# Designing a minibinder against a Chloroflexota ribonuclease P protein

The ribonuclease P protein component from Chloroflexota offers a chemically mixed site. Hydrophobic side chains lie exposed where a helix meets a sheet, with arginines, lysines and open backbone groups around them. A binder has to cover the greasy surface while making up for the water it strips from the polar border.

Target sequence: MLRLTSAADFERVQREGRSHAHPLVVLIACRRSAGPREQDVPAFGPPTRCGFAAGKSVGTAVARNRAKRLLREAVRKRAPQLASGWDLIFIARAPLAKVKLGQAQQAVDNLLRRTNVVSSDETGRTDRL

Starting minibinder, 64 residues: MRKELKKLIRQFEEVAKERPDSPGYIQAKKALRVIADPNASDEEFEDAIGTLEFFVFADTLDFD

Co-folded model of the target and the binder:
Amino acid sequence: MLRLTSAADFERVQREGRSHAHPLVVLIACRRSAGPREQDVPAFGPPTRCGFAAGKSVGTAVARNRAKRLLREAVRKRAPQLASGWDLIFIARAPLAKVKLGQAQQAVDNLLRRTNVVSSDETGRTDRL
Amino acid sequence: MRKELKKLIRQFEEVAKERPDSPGYIQAKKALRVIADPNASDEEFEDAIGTLEFFVFADTLDFD
């Protein structure tokens, strides 16, 4: 799972991304611009990158780190199902710090379905979603 | 609920005054129009709240 860490990419997602809210998590989804060769390699198109964030409203540094870890683990489990060509930022909302992985997973799955960033054509995946 | 939204709008106004050229400013203004729109769906309203939160807290986000 590639990570979104560049300040320039973060600012582009701020300008161009679309927000999708769940009570536990906000997902900002931004389509990546194709590189010089994106259209030449459809199956190899730009890999989706994921960023994980927690604001001070979540709590202490310990609470924020736990919230980011929950989001990272929940998204990692769905990474094989992510379509290419996205920059995604998952932002913990305050209640996330107090939930277990199962609840975080349900929140991530809800957001991924609503944003069309999940591919349904991968081997064996039609049963999992 | 209304109290938390009023607080968020005040925080938006403070951030916008401090940094009028912020990358997310246009998106946050659009979100405010959605929040004020009585015809917005519940989903559109909640998504707009998320946009506003992202703008307000962008500098305080703790990236991994």

At the start, the binder's third helix lies across the target's sheet, and its acidic tail reaches target R3, R64, K68 and R72. Structures and outcomes alike come from a prediction model, with no assay behind them. Every swap is in the binder, and each candidate is built from and compared with the incumbent, the best design so far.

## F54K

Binder F54, on helix 3, rests against target F10, Q14, I28 and I91. Swapping it for lysine is predicted to be severely damaging. The candidate cannot be placed reliably, probably because a charged amine is a poor substitute for a ring on this largely hydrophobic patch.

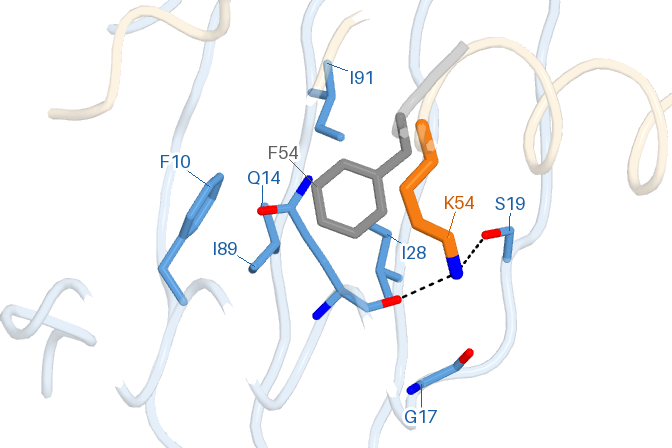
F54K near target F10, Q14, I28 and I91, with the old side chain gray, the new one orange and the target's residues blue. Only one of the repeated predictions is pictured each time, with dashes for its possible hydrogen bonds; a bond that most other predictions lack is treated as absent in the text.

## Q27M

Methionine replaces binder Q27, a helix 2 residue that hydrogen-bonds to the backbone of target R15 and G17. The candidate scores below the incumbent. M27 only grazes target Q14, G17 and S19, and binder P23 and F54 lose some packing. Methionine has the reach, but it lacks the amide that seems to secure this edge.

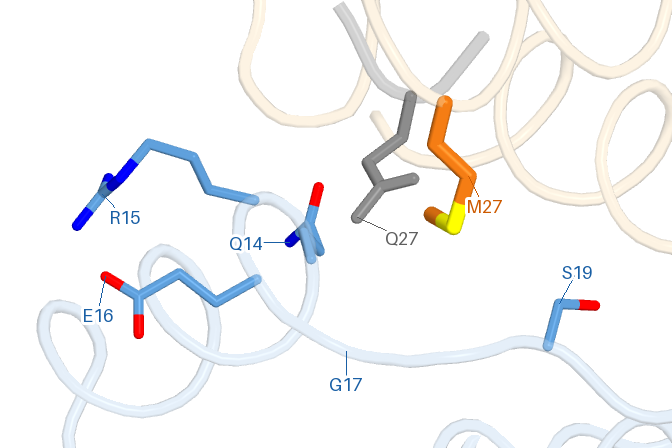
Q27M beside target Q14, R15, G17 and S19.

## P23G

Binder P23 sits in a loop, leaning on target E11 and R15. With glycine there, the design is expected to be a weaker binder. G23 hardly reaches the target helix, and binder Q27 loses its bond to target G17. Lost packing and a looser loop may both contribute.

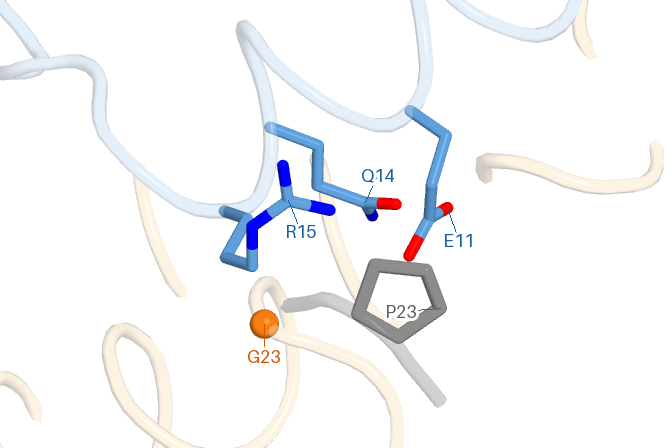
P23G facing target E11, Q14 and R15.

## Q27Y and E53A

Tyrosine replaces binder Q27, the partner of the target's R15 and G17 backbone, while alanine replaces E53 on helix 3, which pairs with target R93. Together they are predicted to bind much worse. No dependable pose emerges. A bulky ring and a deleted salt bridge are both plausible causes, and this candidate cannot separate them.

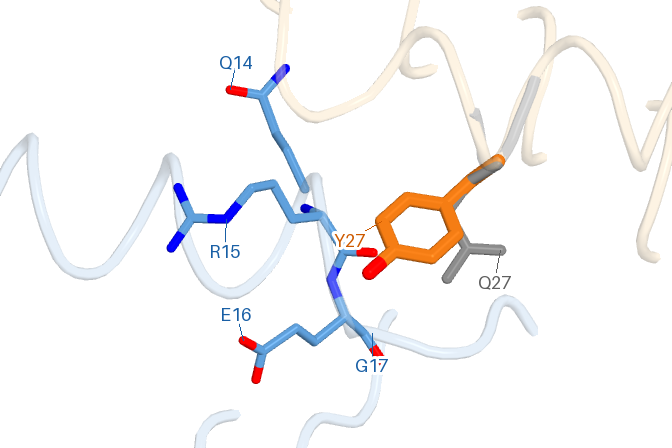
Q27Y laid onto the earlier design's pose, near target Q14, R15, E16 and G17.

## Q27R

Arginine now takes the place of binder Q27 and its bonds to the backbone of target R15 and G17. The result scores far below the incumbent. R27 lies against target E16 and G17 and keeps the G17 bond, but the R15 bond goes, and binder F54 and A58 leave target F10. Accommodating the long side chain may shift helix 3.

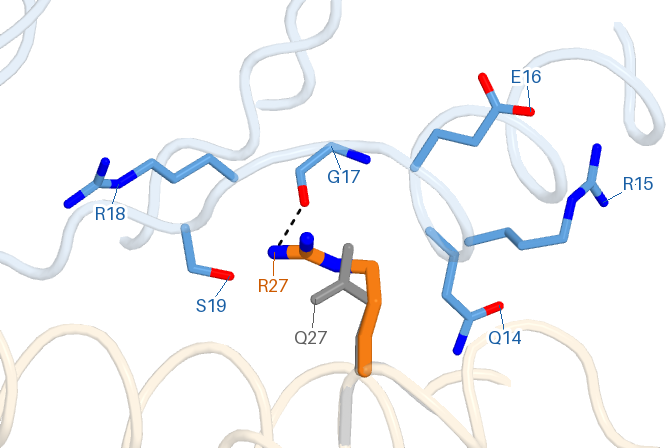
Q27R along the target segment from Q14 to S19.

## T51V

Binder T51, on helix 3, hydrogen-bonds through its backbone to target S19. Valine, almost the same shape, is predicted to be very damaging. The binding mode becomes uncertain, so there are no contacts to explain why exchanging a hydroxyl for a methyl costs so much.

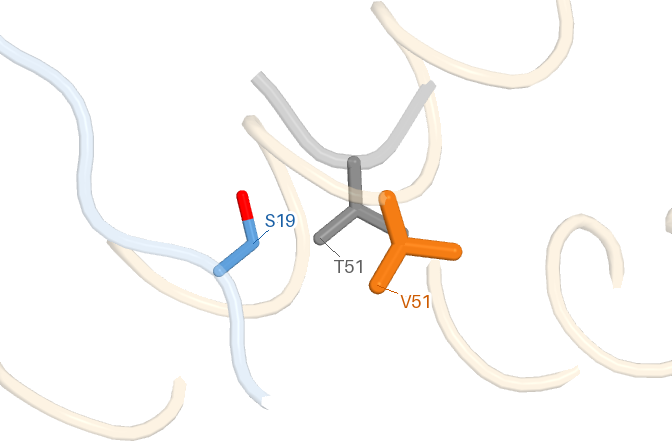
T51V next to target S19.

## K3E and A58F

Binder K3, on helix 1, has no lasting target contact and becomes glutamate; A58, on helix 3, touches target F10 and becomes phenylalanine. The pair is predicted to be advantageous, and this candidate becomes the incumbent. E3 stays out of the interface, while F58 spreads over target F10, E11 and Q14. That added coverage is the likelier cause, although the swaps arrive together and some contacts lapse, including binder Q27's bond to target G17.

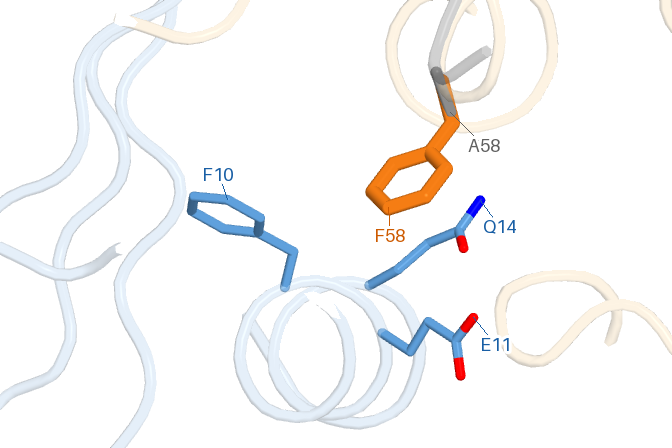
A58F against target F10, E11 and Q14.

## T51V alongside E3 and F58

Valine again replaces binder T51, whose backbone still bonds to target S19. This candidate is predicted to bind worse than the new incumbent. V51 makes only a glancing contact with S19, and binder D47 loses its hold on target S19 and H20. A methyl in the hydroxyl's place appears to unsettle the helix on this strand.

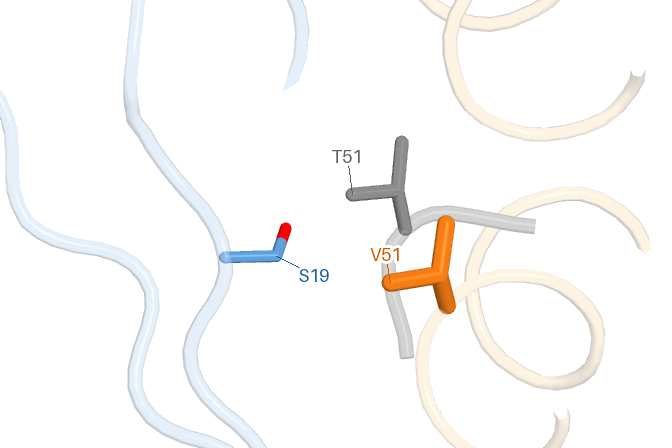
T51V and the neighboring target residue S19.

## F58A

Binder F58, covering target F10, E11 and Q14, returns to alanine while E3 stays. A much weaker binder is expected. A58 merely brushes target Q14, and contacts gained elsewhere do not compensate. This reversal isolates the ring and supports it as the source of the earlier gain.

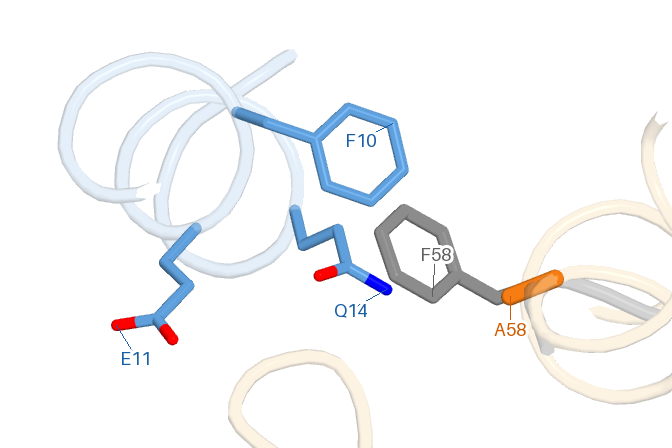
F58A opposite target F10, E11 and Q14.

## F63N

In the binder's tail, F63 nestles among target F10, A53 and I89. Asparagine here scores far below the incumbent. N63 keeps only the F10 contact, and binder L61 comes away from target I91. The ring probably anchors the acidic tail in a hydrophobic hollow that a small amide fills poorly.

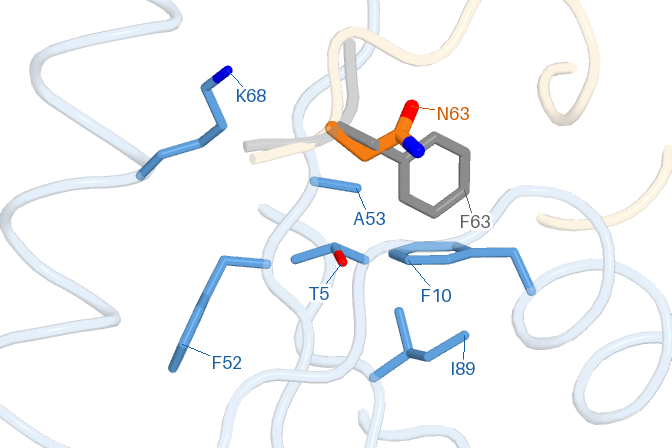
F63N among target F10, A53, K68 and I89.

## T60W

Binder T60, at the end of helix 3, now lightly touches target K56. The swap to tryptophan is predicted to be damaging. W60 finds no consistent partner, so its bulk seems to buy no interface, though the contacts do not fully explain the decline.

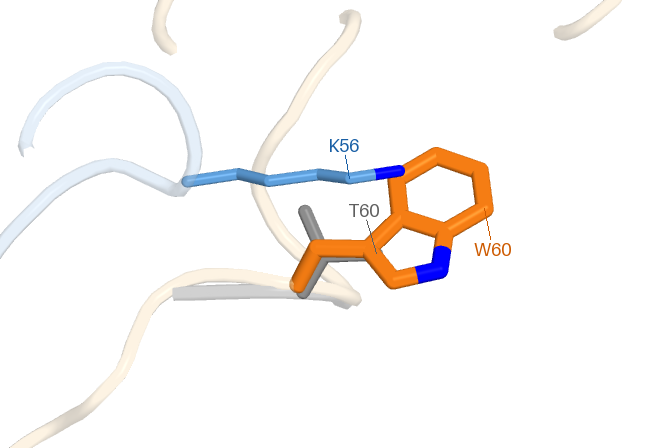
T60W near target K56.

## G50A

Binder G50, within helix 3, scarcely reaches target S19 and V26. With alanine, the candidate scores above the incumbent and replaces it. The new methyl sits on target V26; binder T51 now bonds to target S19 through its side chain, while the backbone bonds from binder D47 and T51 to that serine disappear. Alanine probably fills a small gap, and it may also steady the helix.

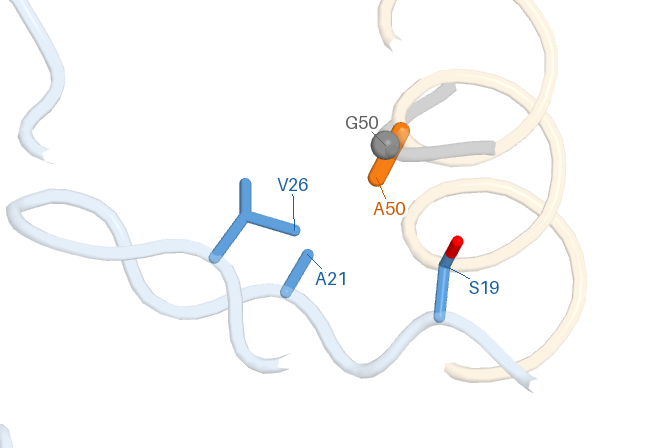
G50A facing target S19, A21 and V26.

## F55L

Leucine replaces binder F55, a helix 3 residue in marginal contact with target Q14. Predicted binding is much worse. L55 actually settles against Q14 and nothing else is lost, so the contacts offer no explanation. The ring might support the binder's own fold.

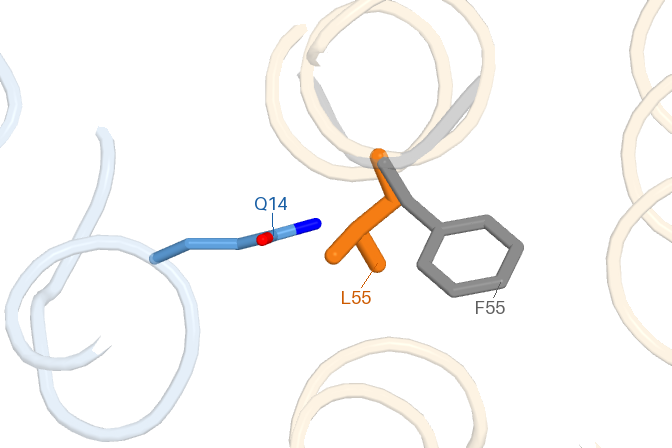
F55L beside target Q14.

## P23M and Q27S

Binder P23, resting on target E11, Q14 and R15, becomes methionine, and Q27, by now only skimming target Q14 through G17, becomes serine. The combination is predicted to be highly damaging. M23 retains just R15, while S27 bonds to that residue's backbone. Losing proline's packing and stiffness could be responsible, but neither swap is tested alone.

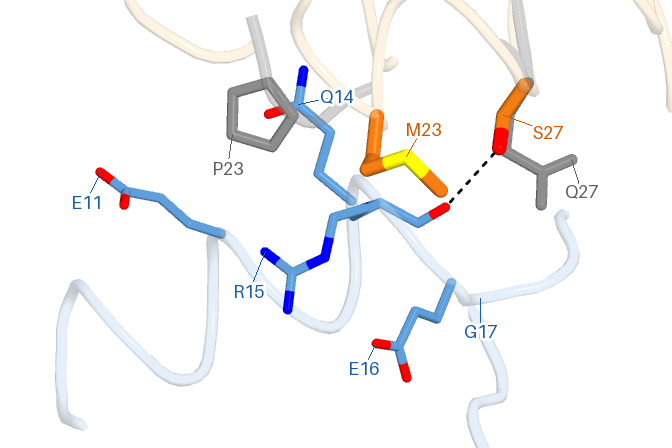
P23M and Q27S near target E11, Q14, R15 and G17.

## Q27N

Binder Q27, loosely apposed to target Q14 through G17, is shortened by a methylene to asparagine. This is expected to be a stronger binder, and N27 is carried forward. Hydrogen bonds to the backbone of target R15 and G17 return, although binder F58 slips off target F10. The shorter amide seems to match the spacing in this design, with less flexibility to give up on binding.

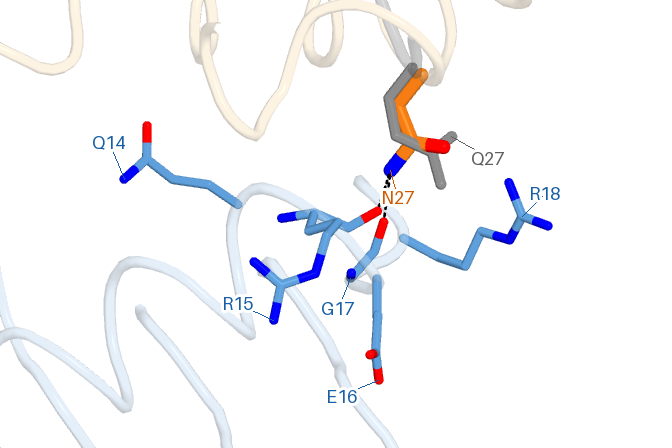
Q27N along the target segment from Q14 to R18.

## P23S

Serine replaces binder P23, which now lies against target E11 and Q14. The candidate scores below the incumbent. S23 contacts target R15 instead, and binder F58 regains target F10 and E11 without making up the difference. As with glycine, the loop probably misses proline's rigid ring.

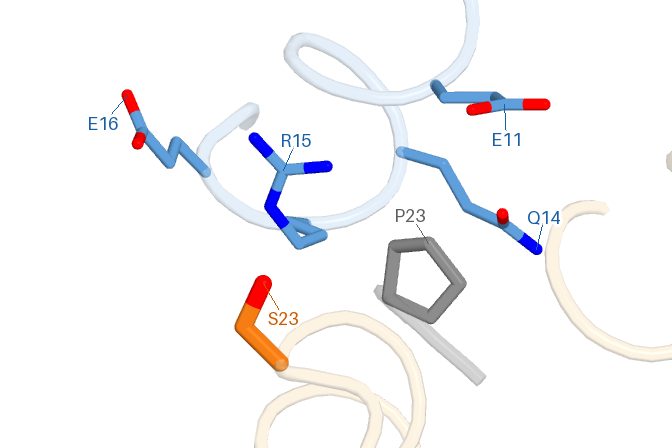
P23S next to target E11, Q14 and R15.

## T51L

Binder T51, hydrogen-bonded to target S19, becomes leucine. The swap is predicted to be tolerated, scoring about level, and the incumbent keeps its threonine. L51 rests on S19, binder D47 recovers its backbone bond to that serine, and binder N27 gains contacts with target Q14 and R15. The hydroxyl thus looks dispensable here. Valine's trouble may be its wholly nonpolar branching close to the backbone, though it was only tried before A50 arrived.

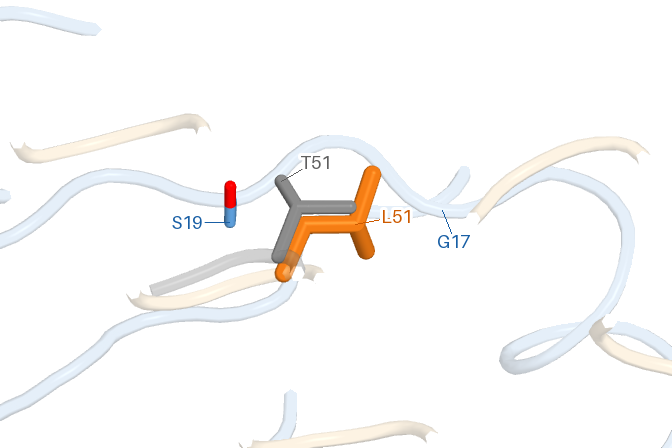
T51L near target G17 and S19.

## N27E and A50G

Binder N27, bonded to the backbone of target R15 and G17, becomes glutamate, and A50, seated on target V26, reverts to glycine. The candidate is predicted to bind far worse. The hydrogen bonds and the V26 packing both vanish. A carboxylate cannot donate to backbone carbonyls and glycine presumably reopens the gap, but each swap's share is unknown.

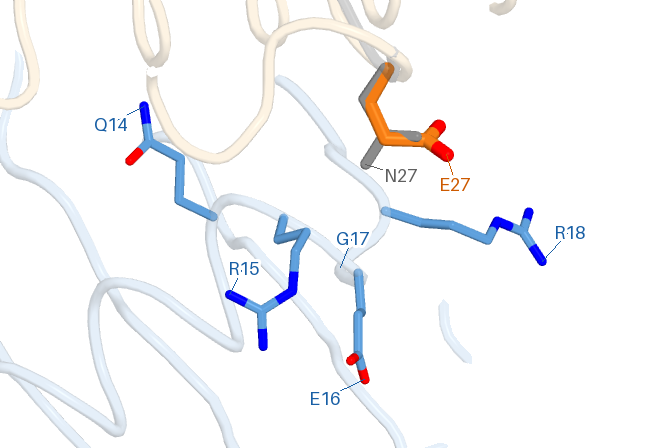
N27E beside target R15, E16 and G17.

## The final design and what the target asks for

The best design carries K3E, Q27N, G50A and A58F. It scores far above the start, and its interface is predicted with confidence.

Final sequence: MREELKKLIRQFEEVAKERPDSPGYINAKKALRVIADPNASDEEFEDAIATLEFFVFFDTLDFD

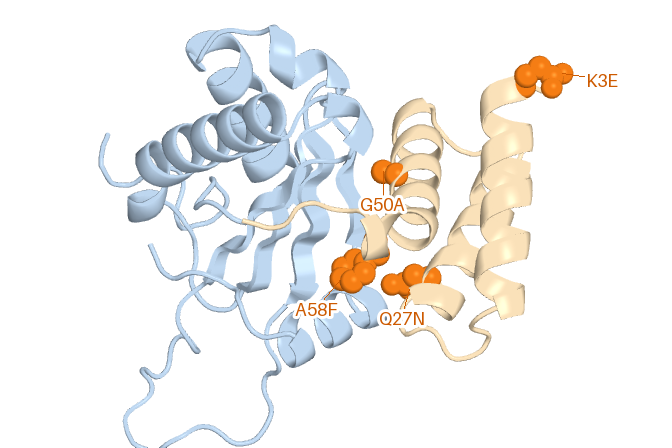
The final complex, with the target pale blue, the binder pale orange and the side chains that differ from the start as orange spheres.

The predictions favor an aromatic center: binder F54 over target I28 and I91, F63 against target F10, A53 and I89, and F58 on the target helix at Q14. They also favor keeping binder F55, for reasons the interface does not reveal. Nearby, binder position 50 prefers alanine's methyl against target V26.

At the edge, the modelled preference is for proline at binder position 23 and a short neutral amide at 27, facing the backbone of target R15 and G17. Binder position 51 accepts threonine or leucine. Acidic residues meet the basic border: binder E43 and D47 pair with target R114, E53 with target R93, D62 with target R64 and K68, and D64 with target R3 and R72. The tail also bonds backbone to backbone with target F52 and A54. None of these acids is swapped alone, so their value is inferred from the structure.

The predictions argue against small or polar replacements for the interface rings, leucine at binder position 55, a more flexible residue at 23, methionine or arginine at 27, valine at 51 and tryptophan at 60.